Designing a minibinder against a Panagrolaimus serine aminopeptidase S33 domain

The target is a serine aminopeptidase S33 domain-containing protein from Panagrolaimus, and the sequence used may be just one domain of it.

Target sequence: MEVSIAKGFCQIKTHIITTSMNHHLVLIHIQCKASNISSTKSPKIMIISQPNSSDLGACMISDPSLVEIADSLHCDVIAYDYSGYGCSTGHPSQEAIYSDIEAVHSFVTTQLQYTDGNILLFGFSMGTAASIHLASIQQNLCGMILVAPFTSLLR

Starting minibinder, 75 residues: DFFFLVEIYFNSGGGVTISEAIEIFLEVVSEYGEEVEVSEEDEQEFMRQLLPILEELFENDDESKLIVILIFFSN

The predicted pose of the binder on its target:
């Protein structure tokens, strides 16, 4: 079932997709109404892979929220709950993390009809592993942003 | 006591390939300690600081092929 809610300059759409491991993922698509500010550029979409301690509900009310991110960057945003997190089914595992982002990418290319050249990845913490996996098998992605928090080391 | 390693890659016709960007990220990561769990408050503060930087990069990316590596320290 698809739900569409308008908020600010964005529309919020919810989807349920199925992974190759037969897990059902909850996915939120933030559709930016003013994404075409520059008439010379194609719209872009960013797939956000969150830390495993987070879920879609937290992302929607965080500061910045998913809507604020999409609005500020003038691009669509896709976020999802990993297998076994939030409202998504299945069990968490490294294999599931890979199949999850592959299913999200397939949804973006086949259902939303984006080409890889307009797809950006954003990975935070565990999400860097998901993002790197997808980027290693889809070489034509527009770009990626990888964020990893670390302790300082003396080297 | 912790810091954020950020690497930004935009596909470039004459620059770094996606595989090279991955290698750079992993090499830099290997020089730091183990990845840590950060509080929700620290994540939000970091993202609040990062977003205007990304906004500026996206607005100035007229060529759509700019690769930028950003490393942030939280302390």
């Amino acid at each position: 079932m698809e739900v569409s809610i308008a908020k600010g300059f964005c529309q919020i759409k919810t989807h349920i997709i199925t992974t190759s491991m037969n897990h059902h993922l909850v996915l939120i698509h933030i559709q930016c109404k003013a994404s075409n500010i520059s008439s010379t550029k194609s719209p872009k979409i960013m797939i956000i892979s969150q830390p495993n301690s987070s879920d879609l509900g937290a992302c929607m009310i965080s500061d910045p929220s998913l809507v604020e991110i999409a609005d500020s960057l003038h691009c669509d945003v896709i976020a999802y709950d990993y297998s076994g997190y939030g409202c998504s089914t299945g069990h968490p595992s490294q294999e599931a993390i890979y199949s999850d982002i592959e299913a999200v990418h397939s949804f973006v290319t086949t259902q939303l009809q984006y080409t890889d050249g307009n797809i950006l990845l954003f990975g935070f913490s565990m999400g860097t592993a998901a993002s790197i996996h997808l980027a290693s098998i889809q070489q034509n992605l527009c770009g990626m942003i990888l964020v990893a928090p670390f302790t300082s080391l003396l080297r | 006591d912790f810091f954020f390693l950020v690497e930004i890659y935009f596909n470039s016709g004459g620059g770094v390939t996606i595989s090279e960007a991955i290698e750079i990220f992993l090499e830099v990561v290997s020089e730091y300690g183990e990845e840590v769990e950060v509080s929700e408050e620290d994540e939000q503060e970091f993202m609040r600081q990062l977003l205007p930087i990304l906004e500026e990069l996206f607005e100035n990316d007229d060529e759509s092929k700019l690769i930028v590596i950003l490393i942030f320290f939280s302390n």

The site spans the target's strand residues Leu120 to Phe124 and Gly143 to Thr151, helical residues including Leu73 and Ile132, and neighboring loops. All structures and binding effects described here are inferred by computation, and none has been measured.

Each design is made from, and compared with, the best so far, called the template. Substituted positions belong to the binder.

1. Problem: In the template, loop residue Glu34 hydrogen-bonds through its backbone to target Thr151, and Phe58 in helix 2 packs against target Leu73 and Leu120. What does Glu34Trp/Phe58Asp do? Solution: It ranks far lower, with no reliable placement on the target. A carboxylate between leucines is probably costly, though the two substitutions cannot be separated here.

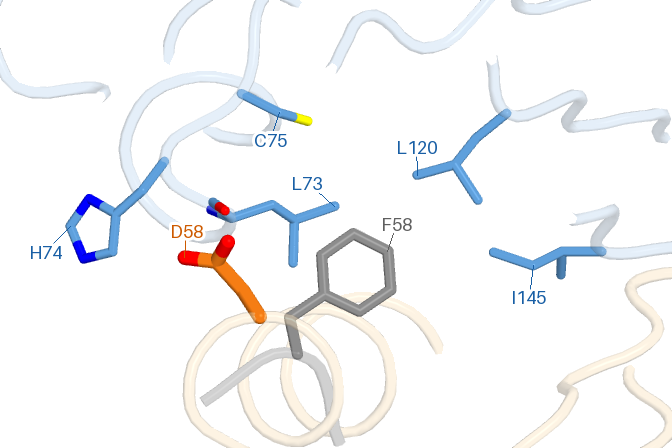
Phe58Asp laid onto the earlier pose near target Leu73, Leu120 and Ile145, with the old side chain gray, the new one orange and target residues blue. In every panel, a dashed line is a polar contact in that particular model; a bond that most other predictions lack is treated as absent in the text.

2. Problem: Phe4, in strand 1, has no consistent contact with the target. How does Phe4Tyr fare? Solution: It is predicted to be neutral, and the template stays. Tyr4 also lacks a consistent partner, so its hydroxyl seems to matter little. Contacts appear elsewhere, including binder Ile22 with target Ser136, without a clear benefit.

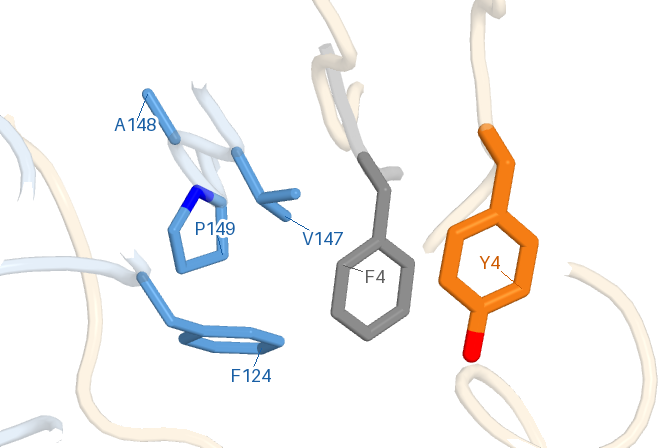
Phe4Tyr beside target Phe124, Val147 and Pro149.

3. Problem: Phe58 rests on target Leu73 and Leu120. What happens with Phe58Arg alone? Solution: The calculation strongly disfavors it and finds no dependable binding arrangement. This single substitution shows that the position matters. The leucines offer nothing to offset a charge, which would fit the result with aspartate as well.

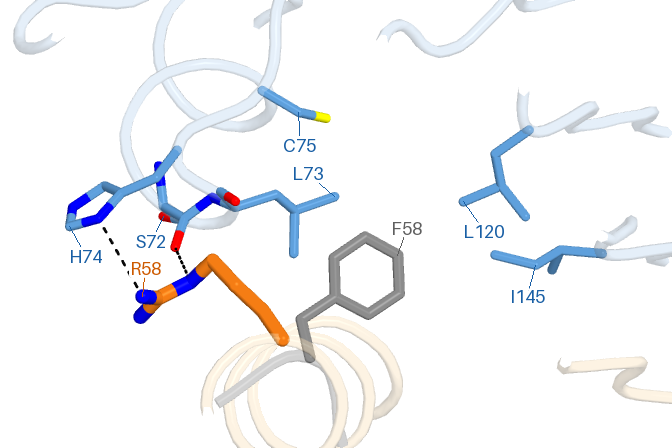
Phe58Arg among target Leu73, Leu120 and Ile145.

4. Problem: Phe3, in strand 1, only grazes target Pro149 and Phe150. What is the effect of Phe3Pro? Solution: The design ranks about level with the template and is not kept. Pro3 makes no lasting contact, while binder Ile22 reaches target Ser136 and binder Tyr32 reaches target Ser152. The original ring apparently contributes little in this template.

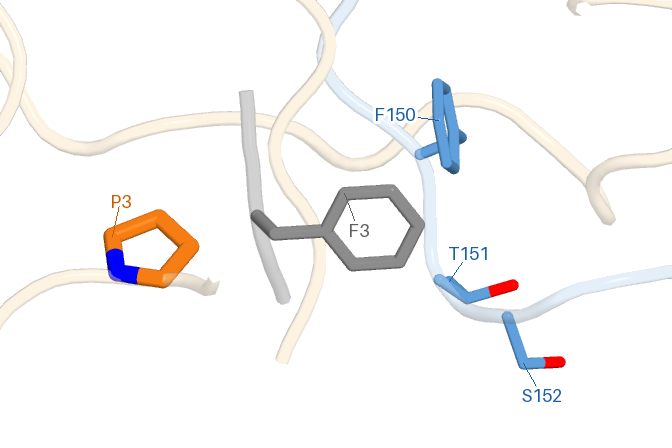
Phe3Pro near target Phe150, Thr151 and Ser152.

5. Problem: Ile22 in helix 1 packs against target Ile132, Ala135 and Met144, while Leu51 in helix 2 meets target Pro64, Ile69, Ser72 and Leu73. How does Ile22Glu/Leu51Gln compare? Solution: The modelled interaction gets much weaker, and the binder's position becomes uncertain. Both helices now present polar groups to largely nonpolar patches, where shedding water would bring little return. Either substitution could be responsible.

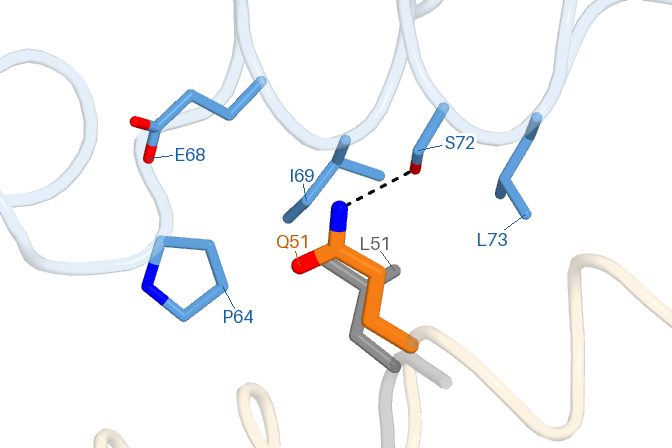
Leu51Gln with target Pro64, Ile69, Ser72 and Leu73.

6. Problem: Loop residue Glu35 hydrogen-bonds to target Ser125 and touches target Pro149, while Leu66 in strand 2 has no regular target partner. What follows from Glu35Pro/Leu66Trp? Solution: The pair is favored by the calculation and becomes the template. Pro35 packs against target Ser125, Ala148 and Phe150, whereas Trp66 still has no regular partner. Binder Asp1 gains a backbone hydrogen bond with target Ser152, and binder Ile22 trades target Met144 for Ser136. Proline may stiffen the loop and suit this nonpolar surface, but tryptophan could also help through the binder's fold.

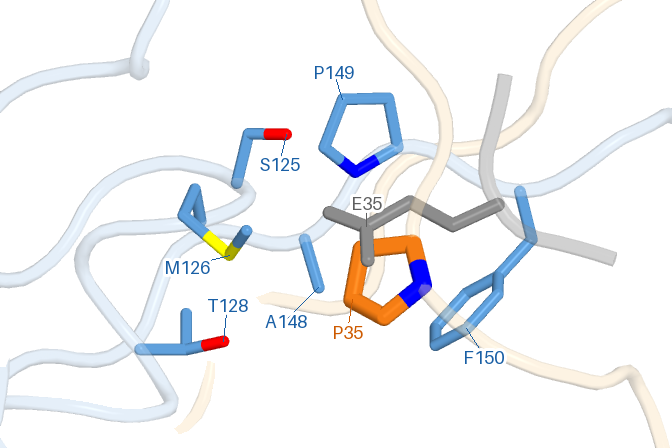
Glu35Pro beside target Ser125, Ala148, Pro149 and Phe150.

7. Problem: Leu51 sits against target Pro64, Ile69, Ser72 and Leu73, and Phe58 now touches target Leu73, Leu120 and Ile145. Where does Leu51Gln/Phe58Leu rank? Solution: It falls far below the template, with no trustworthy docked structure. Glutamine brings an amide into a greasy patch, and leucine may fill less space than the ring it replaces. Leu51Gln appears in two poor designs, but always with another substitution.

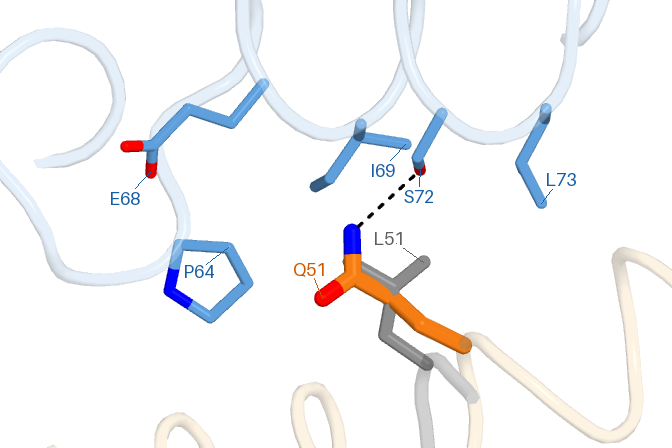
Leu51Gln near target Pro64, Glu68, Ile69 and Leu73.

8. Problem: In the current template, Phe3 forms a backbone hydrogen bond with target Phe150 and packs against target Phe150, Thr151 and Leu154. Phe25 in helix 1 lies on target Thr128, Ile132, Leu146 and Ala148. What does Phe3Pro/Phe25Tyr do? Solution: It ranks lower. Tyr25 keeps those neighbors and hydrogen-bonds to Thr128, but the binder shifts, and Pro3, Asp1 and Phe4 lose target contacts. Proline lacks a backbone NH and may disrupt strand pairing that Phe3 did not make in the starting design. Tyrosine's share is unresolved.

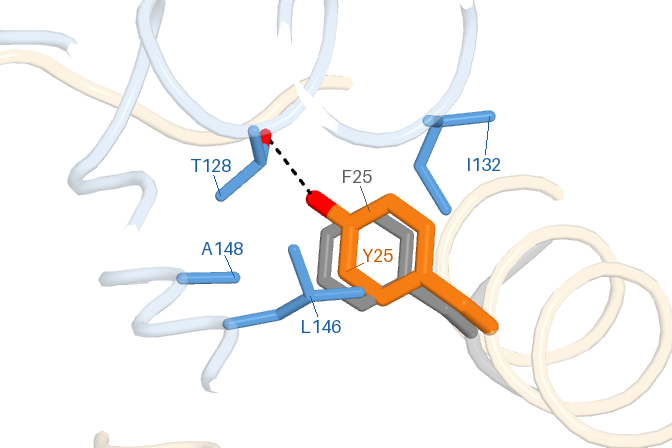
Phe25Tyr among target Thr128, Ile132, Leu146 and Ala148.

9. Problem: In helix 2, Met47 contacts target Pro64, Phe122 and Phe124, and Leu54 contacts target Ile145. How does Met47Leu/Leu54Gln fare? Solution: The pair is predicted to be strongly deleterious, and no convincing complex emerges. Branched leucine may fit the aromatic rings less well than flexible methionine, or glutamine may be too polar beside Ile145.

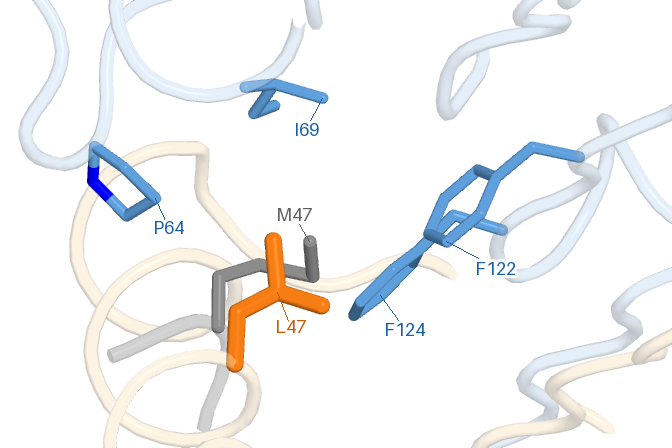
Met47Leu laid onto the earlier pose near target Pro64, Phe122 and Phe124.

10. Problem: Also in helix 2, Leu50 packs against target Phe122, and Glu55 against target Ser72. What comes of Leu50Asn/Glu55Lys? Solution: The modelled interaction weakens sharply. Asn50 has no persistent contact, and Lys55 only brushes target Ser72, Leu73 and His74. The binder moves, losing the backbone bonds made by Asp1 and Phe3. Removing nonpolar cover from Phe122 is a plausible cause, though the charge reversal may contribute.

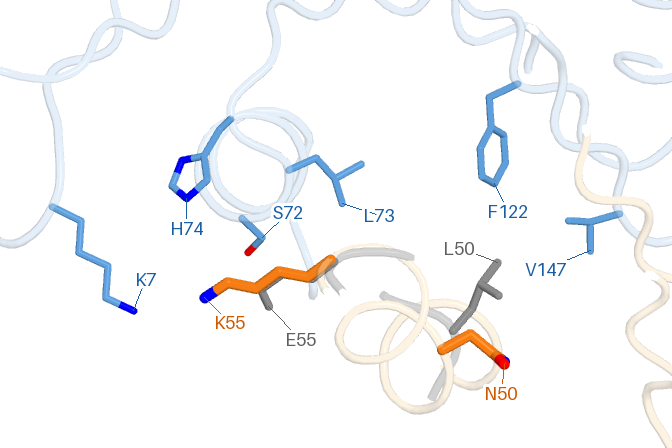
Leu50Asn/Glu55Lys with target Ser72, Leu73, His74 and Phe122.

11. Problem: Asp61, in a loop after helix 2, makes no sustained target contact. What is the effect of Asp61Arg? Solution: It ranks higher and is carried forward as the template. Arg61 lies near target Lys44, a like charge, so its own contact does not explain the gain. Binder Tyr9, Ile18 and Ile22 gain packing against target Met144, while binder Met47 loses target Phe124. The benefit may therefore be indirect.

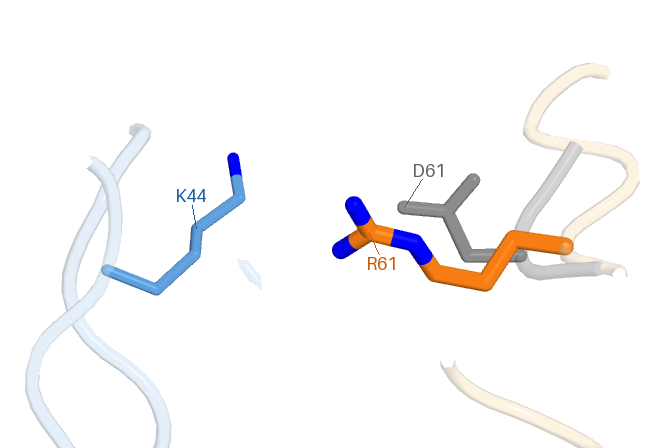
Asp61Arg near target Lys44.

12. Problem: Loop residue Asn11 hydrogen-bonds to the backbone of target Gln139 and Leu141. It also packs against target Cys142 and pairs with it backbone to backbone. How does Asn11Arg compare? Solution: The calculation disfavors it heavily. Arg11 holds none of these contacts, and binder Tyr9 loses target Met144, despite new hydrogen bonds to target Ser125 elsewhere. A short amide probably matches this stretch of backbone in a way that long arginine cannot.

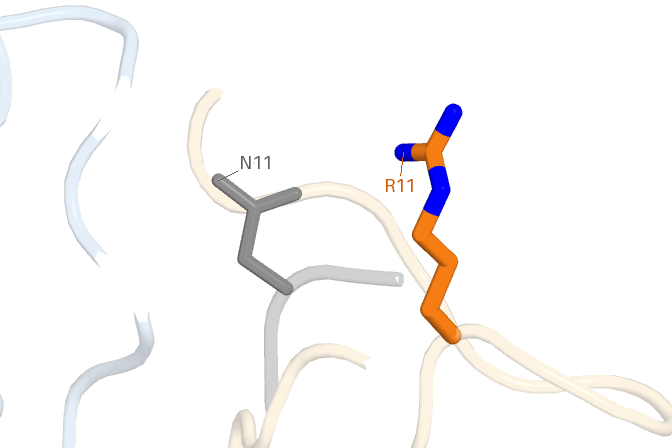
Asn11Arg, with the old binder laid onto the new pose and no target residue near enough to draw.

13. Problem: Loop residue Tyr32 leans on target Phe150. What happens with Tyr32Leu? Solution: The modelled interaction is essentially unchanged, so the template is retained. Leu32 packs against the same ring, suggesting that a nonpolar side chain suffices without aromaticity or a hydroxyl.

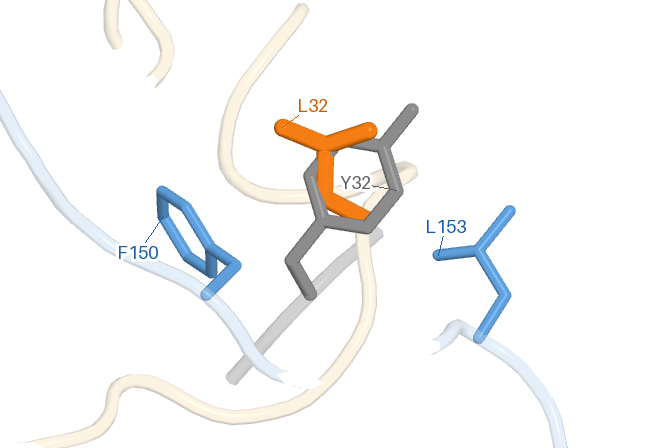
Tyr32Leu beside target Phe150 and Leu153.

14. Problem: Asp1, at the binder's N-terminus, shares a backbone hydrogen bond with target Ser152. Where does Asp1Ser rank? Solution: It ranks much lower. Ser1 loses the bond, and packing disappears between binder Phe4 and target Val147 and between binder Ile18 and target Met144. Serine could in principle make the same backbone bond, so the contacts do not explain why this side chain matters so much.

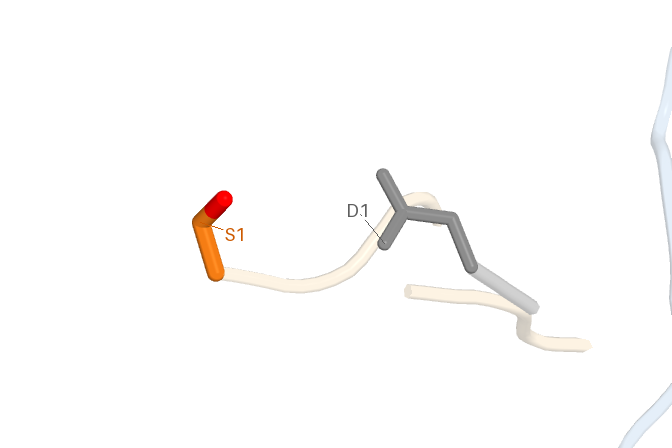
Asp1Ser, with the old binder laid onto the new pose and no target residue within drawing range.

15. Problem: Asn11 bonds to the backbone of target Gln139, Leu141 and Cys142. Gln44 in helix 2 packs against target Ser62 and Asp63 and hydrogen-bonds to the latter's backbone. What does Asn11Arg/Gln44Asn do? Solution: It is predicted to be highly deleterious. Arg11 again disengages, and the shorter Asn44 keeps only its packing with Asp63, although binder Arg48 gains a salt bridge to target Glu68. Asn11Arg alone causes a large drop, so the cost of Gln44Asn is unclear.

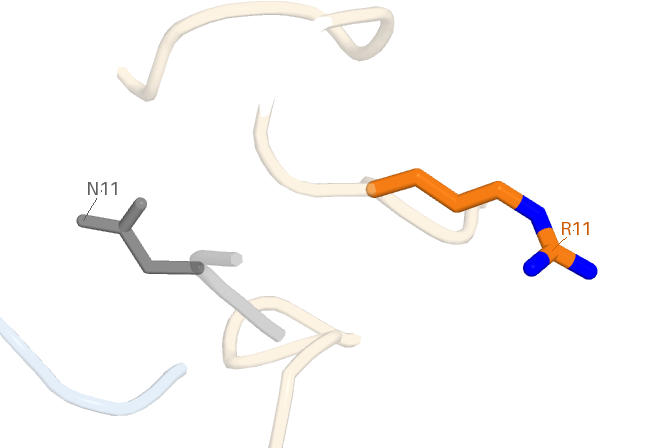
Asn11Arg in the double substitution, with the old binder laid onto the new pose and no target residue near enough to show.

16. Problem: Ala21 in helix 1 lightly contacts target Met144. Loop residue Val36 pairs its backbone with target Pro149 and packs against target Pro149, Phe150 and Thr151. How does Ala21Met/Val36Tyr fare? Solution: It is strongly disfavored by the calculation. Neither new residue stays in contact, and the binder repositions: its Phe3 leaves target Phe150, and its Ile71 pairs with target Leu146 and Ala148. One or both larger side chains may crowd the original fit.

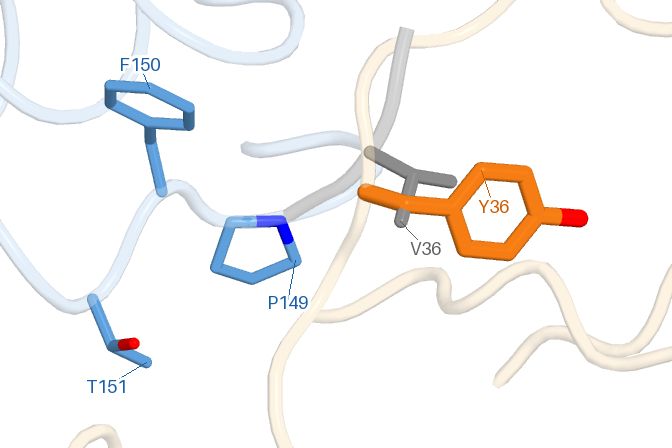
Val36Tyr near target Pro149, Phe150 and Thr151.

The best design overall is design 11, which carries Glu35Pro/Asp61Arg/Leu66Trp. It ranks far higher than the start, and its interface is predicted with confidence.

Final sequence: DFFFLVEIYFNSGGGVTISEAIEIFLEVVSEYGEPVEVSEEDEQEFMRQLLPILEELFENRDESKWIVILIFFSN

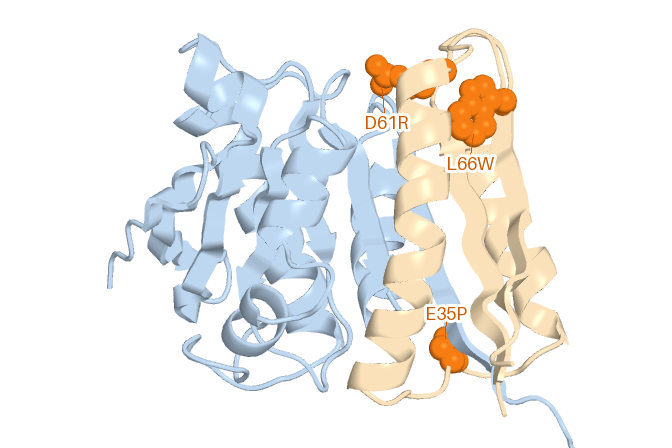
The whole final complex, with the target pale blue, the binder pale orange and side chains that differ from the start as orange spheres.

For this target, the predictions favor a binder that pairs with an exposed strand and covers the nonpolar surface beside it. Binder residues 1, 3, 5, 7, 9 and 11 form backbone hydrogen bonds along the target from Ser152 to Cys142, and binder Val36 pairs with target Pro149. Asp1 and the short amide of Asn11 are best kept, and proline within the paired strand is a risk.

On the binder's helices, the modelled interface relies on hydrophobic side chains: Ile18, Ile22 and Phe25 against the patch around target Ile132, Met144 and Leu146; Phe46, Met47 and Leu50 near target Phe122 and Phe124; and Leu51, Leu54 and Phe58 around target Leu73. Binder Gln44 and Arg48 add polar contacts with target Asp63. The calculations favor retaining Pro35 with Trp66, as well as Arg61, and accept leucine or tyrosine at position 32. They argue against charge at position 58 and, less firmly because those substitutions come in pairs, against polar residues at 22, 50, 51 and 54 or extra bulk at 21 and 36.